# A nanobody at the helix and strand of an ABM domain

The target is an ABM domain-containing protein from Bacteroidota, and the sequence used here may be one domain of it. The site spans a helical stretch, a short loop and the strand that follows.

Target sequence: MSIYLTVVVKAKPEHQQEIKTLLYSLPELSKKEEACIEYDVHQSIDDENTFILNEKWESVDGLDLHNDQSYSKEFFASFDKLQEQPIIYRSK

Starting nanobody: QVQLVESGGGLVQAGGSLRLSCAASGFTFSINVVAWFRRAPGKEREFVAAIEWKGGSTYYADSVKGRFTISRDHAKNTVSLQMNSLRPEDTAVYYCAANLFVIPNLAVAHAYPYWGQGTRVTVSA

Backbone model:
């Protein structure tokens, strides 16, 4: 069963450009994964520190493999540069 | 990524106490929430308690509120569950779970990607 993810990321103002660059690198890398159906990143026009990730994965197992990738771990390692931990919504 | 190992389970008489521990390793600085779930034989996993890793806010299932206390130790990267006034219905395998993200409902087991292997608690009459 496929799973949709909506992730909200709020960068600290002083780290906005670094976080933007990191997040915008994720779609190309993630789409190479067999299980990745969709991966898009958008920046909020109302708050330029806020980014929205919209993802679709073939399965939870595929998503688990994605979370073990080096670029996913790099994103996880950047959480101290965010205003808060990202929030994740999982949908079907 | 994040590994979780539970300890402290065992056999205890009703009215007794046990302290469970969950040791975290890996990307521990990125953990947002740690929770305890339990599974009694023939039942689904049930939420017990959760603690926010950084802020320390705590949450409890109604069935354990007032008897169980969740806490964390930043220096040891551990989360503990102090279980007092134990009852036979508390008998279960207790699991530690974690998420790096803020999740809308802390009590939903499938919202957690990281799990320990569990520690068995048996409460005899």
């Amino acid at each position: 069963m496929s799973i949709y993810l909506t992730v909200v990321v709020k960068a600290k103002p002083e780290h906005q450009q670094e976080i933007k660059t990191l997040l915008y690198s994720l779609p190309e890398l993630s789409k190479k994964e067999e299980a990745c159906i969709e991966y898009d990143v958008h920046q909020s026009i109302d708050d330029e520190n806020t980014f929205i990730l919209n993802e679709k994965w073939e399965s939870v197992d595929g998503l688990d493999l994605h979370n073990d990738q080096s670029y996913s771990k790099e994103f996880f390692a950047s959480f101290d540069k965010l205003q808060e931990q990202p929030i994740i919504y999982r949908s079907k | 990524q994040v590994q979780l190992v539970e300890s402290g389970g065992g056999l205890v008489q009703a009215g007794g106490s046990l302290r469970l521990s969950c040791a975290a390793s890996g990307f521990t600085f990125s953990i947002n929430v740690v929770a305890w779930f339990r599974r009694a034989p023939g039942k689904e996993r049930e939420f017990v308690a959760a603690i926010e890793w950084k802020g320390g806010s705590t949450y409890y299932a109604d069935s354990v509120k007032g008897r169980f206390t969740i806490s964390r130790d930043h220096a040891k990267n551990t989360v503990s569950l102090q279980m007092n006034s134990l009852r036979p219905e508390d008998t279960a395998v207790y699991y530690c779970a974690a998420n790096l993200f803020v999740i809308p409902n802390l009590a939903v087991a499938h919202a957690y990607p990281y799990w320990g292997q569990g520690t068995r608690v048996t409460v005899s009459a």

On the target, the helical part includes K73, F75, F76, A77, F79 and D80, the loop runs from E84 to P86, and the strand from I87 to R90. Numbering is sequential along each chain, with no antibody scheme.

All structures and changes in binding described here are predictions, with no measurement behind them. Each step makes substitutions in the reference, the best nanobody so far, and is compared with it.

## CDR3 along the target's loop

Step 1, V102R, is predicted to boost binding and becomes the reference. Valine lies against the target's Q85, P86 and I87, with backbone hydrogen bonds to P86 and I88. Arginine keeps those bonds and adds a salt bridge to the target's E84, the likely source of the gain.

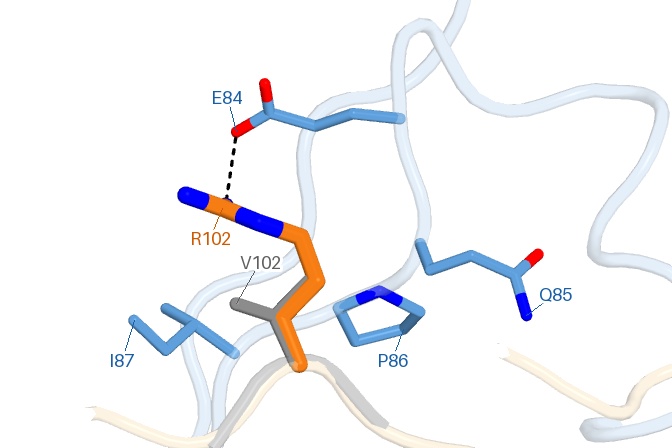
V102R beside the target's E84, Q85, P86 and I87, with the old side chain gray, the new one orange and target residues blue. Dashes in these pictures mark polar contacts in a single prediction; the text goes by what most predictions agree on, which may be fewer bonds.

With L100N in step 2, the modelled interaction gets much weaker. Leucine's contact with the target's F76 disappears, as do hydrogen bonds from the binder's S30 and K54. A polar amide is probably a poor partner for that aromatic ring.

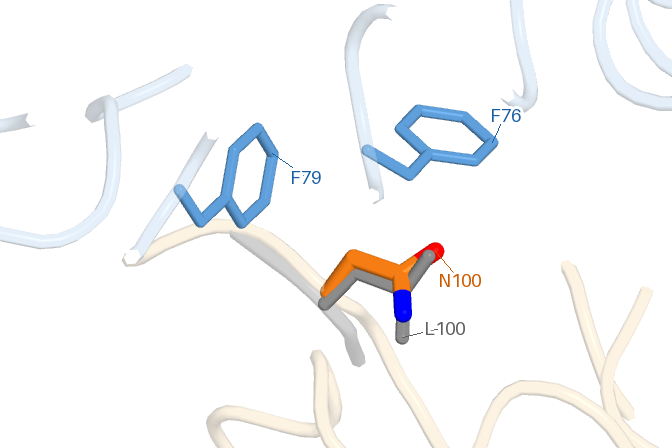
L100N near the target's F76 and F79.

Step 3 combines K54H and L100S and is strongly disfavored by the calculation. In the reference, K54 hydrogen-bonds to the target's Q85 and L100 meets its F76. The variant cannot be placed reliably, so its contacts are unknown.

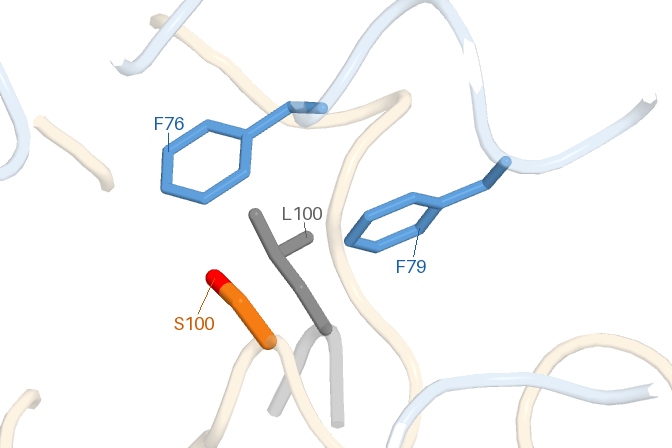
L100S with the target's F76 and F79.

In step 4, F29L and R102N, the modelled interface deteriorates sharply. Position 29 loses its contact with the target's A77. Asparagine at 102 preserves the backbone pairing and bonds to the target's Q85 backbone, but has no charge to offer E84. Either loss could matter.

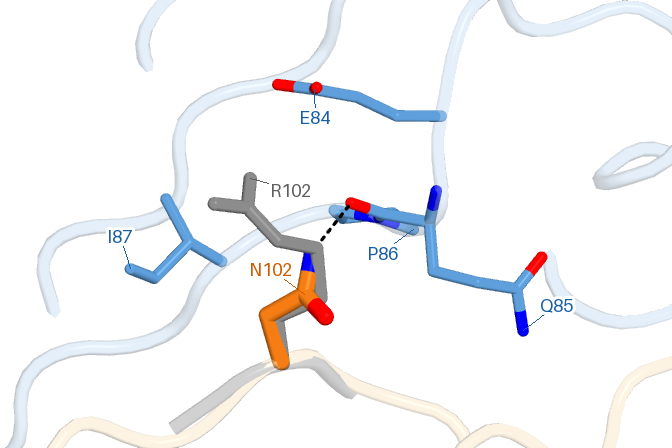
R102N beside the target's E84, Q85, P86 and I87.

Step 5 brings I31D, K54L and R102H, which are predicted to diminish binding greatly. No dependable arrangement emerges. I31 only grazes the target's Q85, but the other substitutions remove side chains that bond to Q85 and E84.

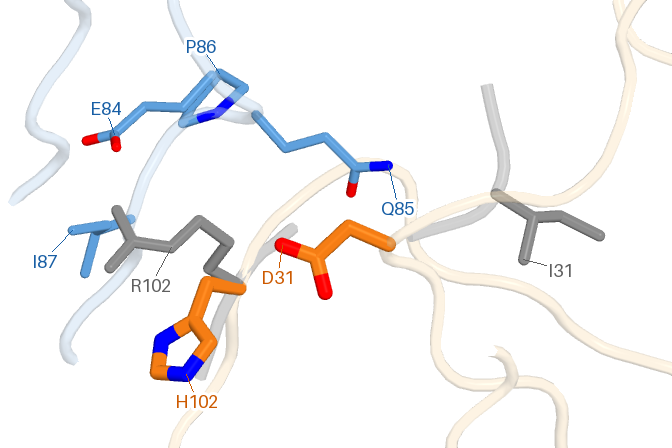
R102H and I31D with the target's E84 through I87.

## The helical face and the strand

Step 6 pairs S30D with H110G, and the modelled interface improves, so both are carried forward. Position 30 gives up its hydrogen bond to the target's F76 backbone and its contact with F79, while glycine at 110 retains a backbone bond to the target's R90. The binder's F29 now reaches the target's K73 and F76, as its F27 leaves K73 and its K54 releases Q85. This mixed exchange does not clearly explain the gain, and neither substitution can be credited alone.

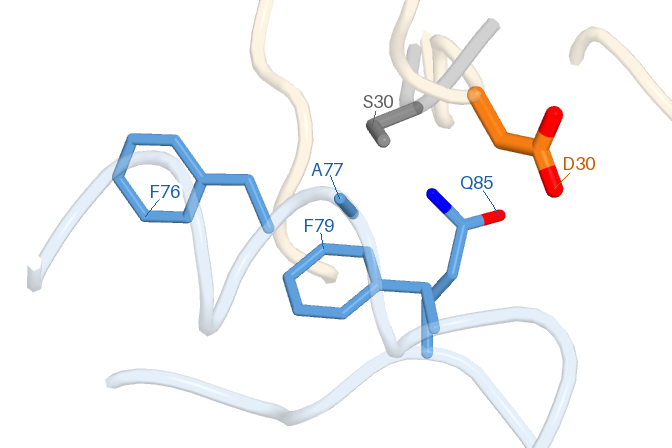
S30D among the target's F76, A77, F79 and Q85.

P104I and V108F, in step 7, make the modelled interaction far weaker. Proline rests against the target's Y89, and valine just brushes R90. The larger replacements may fit poorly, though the variant's position is too uncertain to tell.

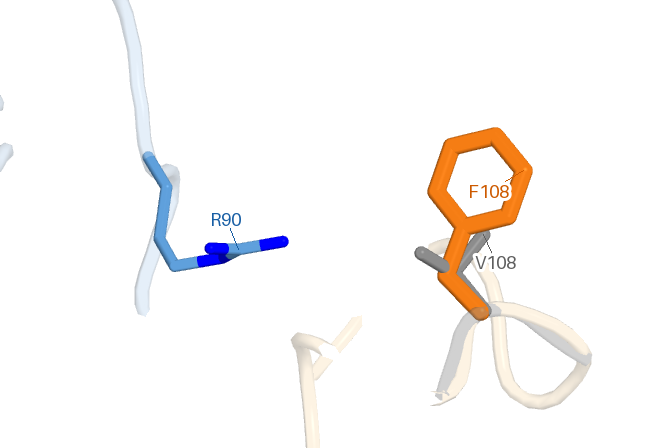
V108F near the target's R90, overlaid on the reference pose.

Step 8, L100M with A111L, is heavily disfavored by the calculation. Methionine touches the target's F79 as well as F76, and leucine leans on R90, which alanine scarcely reaches. However, the binder's F29 loses the target's K73 and A77. Added contact in one place may come at a cost in another.

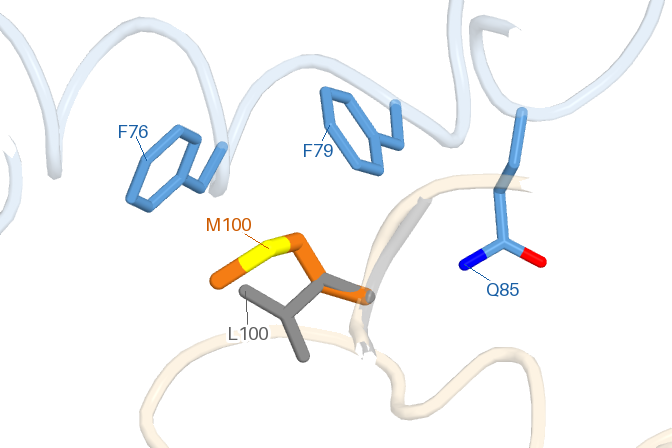
L100M beside the target's F76, F79 and Q85.

Step 9 is F27M alone, and it is predicted to diminish binding severely. F27 has no lasting target contact in this reference, and the variant has no trustworthy placement, so the contacts leave the result unexplained.

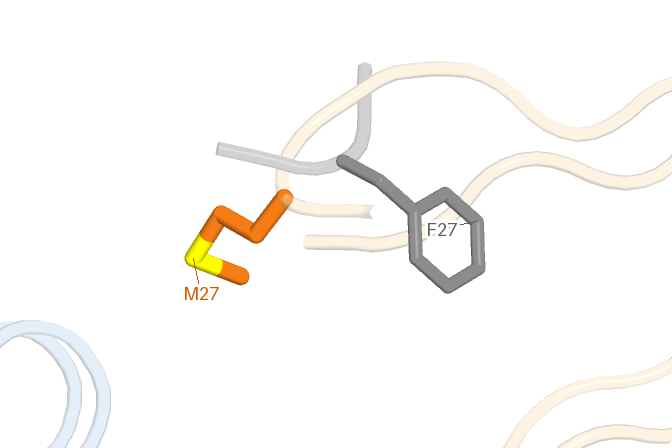
F27M overlaid on the reference pose, with no target residue near enough to draw.

## CDR3 between helix and strand

With R102T in step 10, the modelled interface deteriorates greatly. The variant's geometry is uncertain, but short, neutral threonine cannot replace arginine's salt bridge to the target's E84. This single substitution supports a preference for a long, positive side chain.

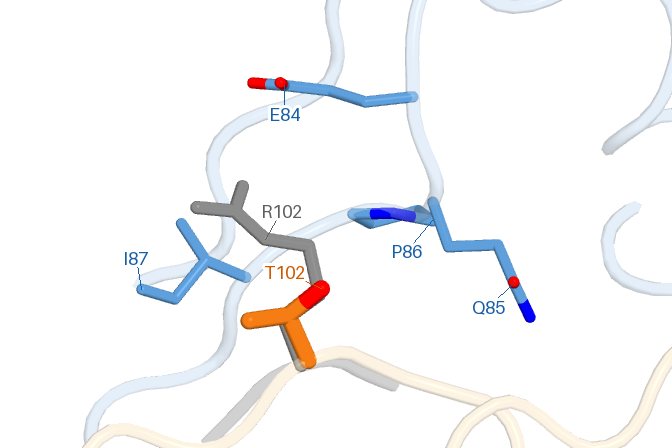
R102T laid onto the reference pose beside the target's E84 through I87.

Step 11 makes L100I, F101A and Y114N, a set the calculation strongly disfavors. In the reference, F101 sits in a hydrophobic pocket formed by the target's V7, F75, F76, F79, P86 and I88. L100 also meets F76, which Y114 only skims. Alanine would leave much of the pocket empty, a plausible cause, although three substitutions and an unresolved complex prevent a firm assignment.

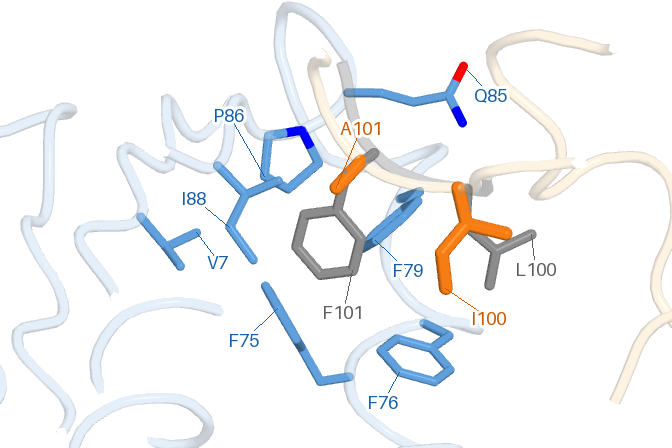
F101A and L100I on the reference pose, with the target's V7, F75, F76, F79, Q85, P86 and I88.

F29Y, F101M and R102Y follow in step 12, and the modelled interaction becomes much weaker. No clear binding mode results. The set alters the pocket residue, the partner of the target's E84, and the ring lying against its K73, F76 and A77 all at once.

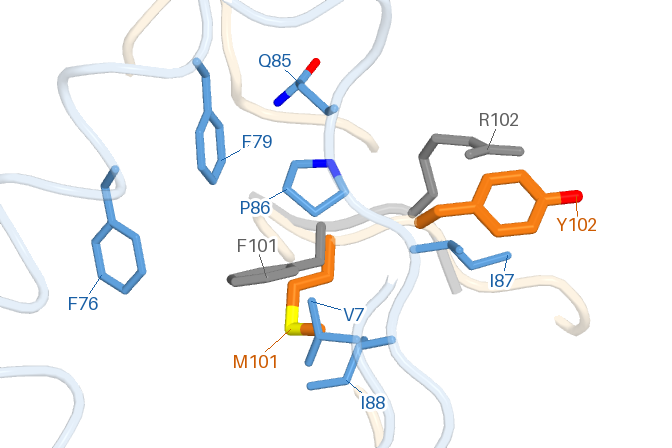
F101M and R102Y on the reference pose, near the target's V7, F76, F79 and Q85 through I88.

In step 13, I31N, F101M and Y114F are predicted to diminish binding sharply. The variant again lacks a reliable placement. Since I31 and Y114 make only glancing contact, suspicion falls on F101M: methionine is hydrophobic but lacks a broad, rigid ring.

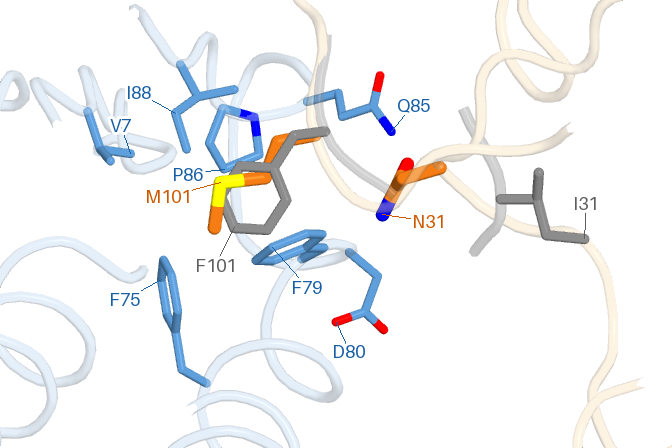
F101M and I31N with the target's V7, F75, F79, D80, Q85, P86 and I88.

Step 14, F29S with R102D, is disfavored by a wide margin in the calculation. The new contacts cannot be read with confidence. Serine removes a ring from the target's helix, and aspartate would put a negative charge near the target's E84, where repulsion is likely.

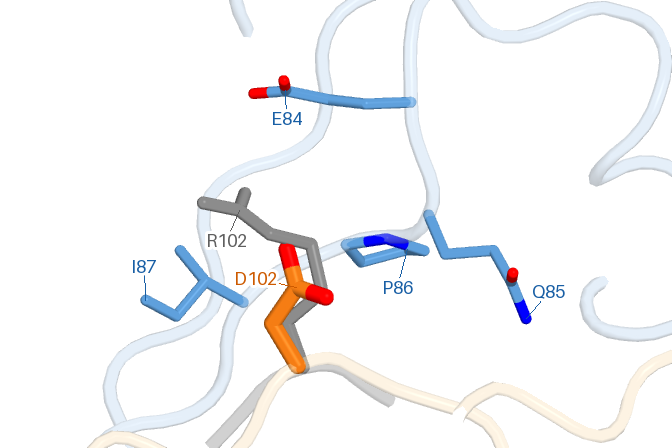
R102D superimposed on the reference pose, with the target's E84 through I87.

## The strand at the target's Y89

In step 15, P104E makes the modelled interface deteriorate badly. A compact ring against the target's Y89 gives way to a flexible, charged chain, and the variant finds no convincing position.

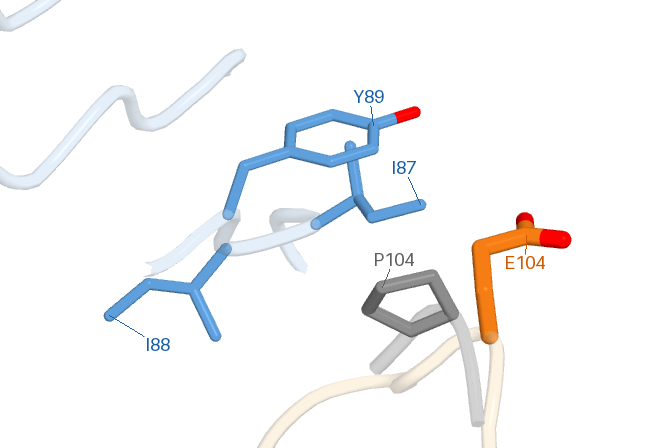
P104E on the reference pose, beside the target's I87, I88 and Y89.

Step 16, P104M, also leaves the modelled interaction far weaker. Its placement is just as doubtful, although methionine could in principle suit an aromatic neighbor. Together with the glutamate and isoleucine variants, this suggests that proline's shape or its restraint on the backbone matters more than hydrophobicity alone.

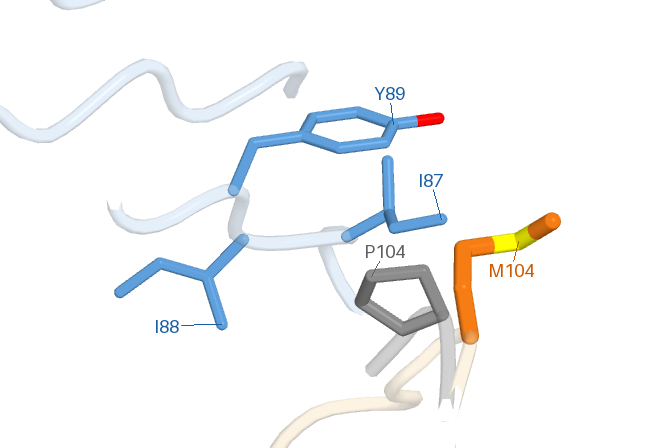
P104M on the reference pose, with the target's I87, I88 and Y89.

## CDR1 and the helical face

Step 17 combines F27M, D30S and N32S, is favored by the calculation, and becomes the reference. M27 lies across the target's K73, F76 and A77, taking over from the binder's F29, which now meets D80. The restored S30 regains its bond to the target's F76 backbone and its contact with F79, while S32 still touches Q85. The binder's Q1 also reaches K73, and its K54 bonds to Q85 again. Given step 9, the effect of F27M appears to depend on its neighbors.

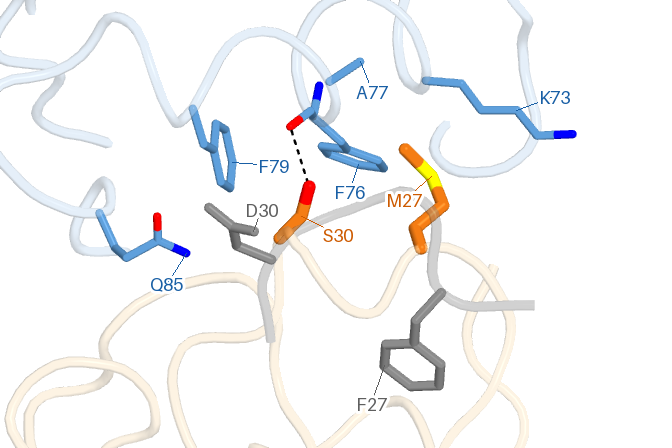
D30S and F27M with the target's K73, F76, A77, F79 and Q85.

F29S, S32N and A111D, in step 18, are predicted to diminish binding. Aspartate gains a salt bridge to the target's R90, and position 32 stays against Q85. But position 29 loses the target's D80, and the binder's M27 loses K73. The new charge pair apparently does not offset the other changes.

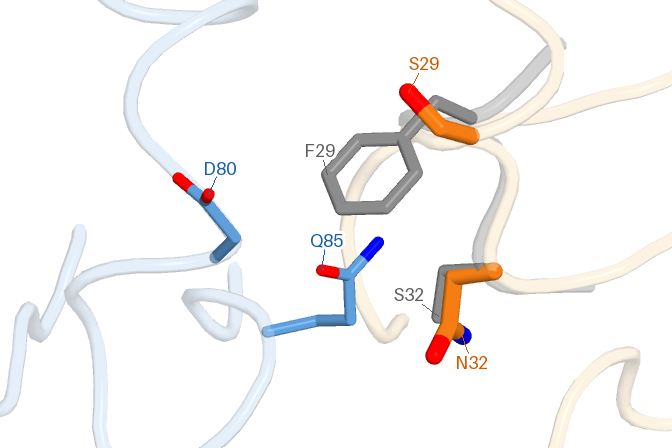
S32N and F29S near the target's D80 and Q85.

With F101H in step 19, the modelled interface deteriorates steeply. Phenylalanine contacts the target's F75, F76, F79, P86 and I88, whereas the variant cannot be positioned with any certainty. Histidine is aromatic too, but probably too small and polar for this pocket.

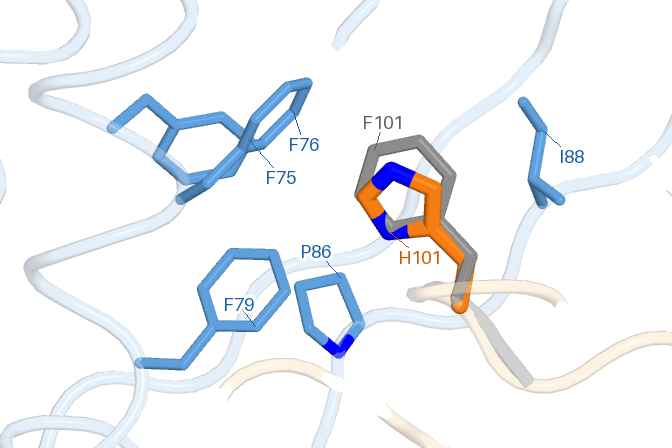
F101H on the reference pose, among the target's F75, F76, F79, P86 and I88.

## The whole interface

The best design is the one from step 17, which the calculation strongly favors over the start. It carries F27M, N32S, V102R and H110G, with position 30 back at serine.

Final nanobody: QVQLVESGGGLVQAGGSLRLSCAASGMTFSISVVAWFRRAPGKEREFVAAIEWKGGSTYYADSVKGRFTISRDHAKNTVSLQMNSLRPEDTAVYYCAANLFRIPNLAVAGAYPYWGQGTRVTVSA

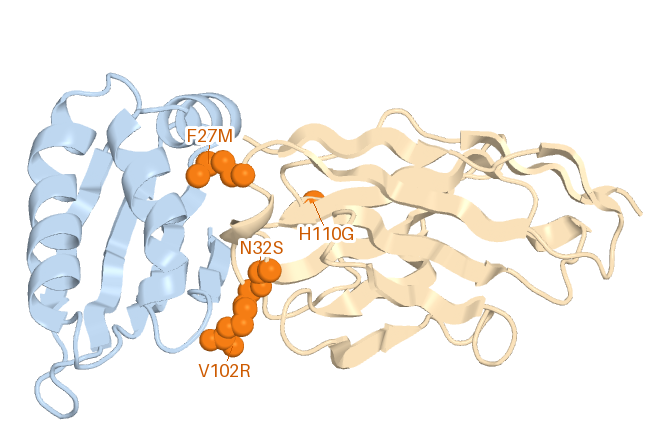
The final complex, with the target pale blue, the binder pale orange and side chains that differ from the start as orange spheres.

The predictions favor a binder centered on CDR3: leucine at 100 against the target's F76, phenylalanine at 101 in the hydrophobic pocket, and proline at 104 against the target's Y89. At 102 they favor arginine, whose side chain reaches the target's E84 while its backbone pairs with P86 and I88. Glycine at 110 is enough for a backbone bond to the target's R90.

In CDR1, the favored combination has methionine at 27 along the helix, phenylalanine at 29, and small serines at 30 and 32. The binder's K54 adds a hydrogen bond from CDR2 to the target's Q85.

The predictions argue against polar residues at 100 or 101, neutral or acidic ones at 102, and replacing the proline at 104. Variants that gain side-chain contact with the target's R90 while losing CDR1 contact with the helix are disfavored as well.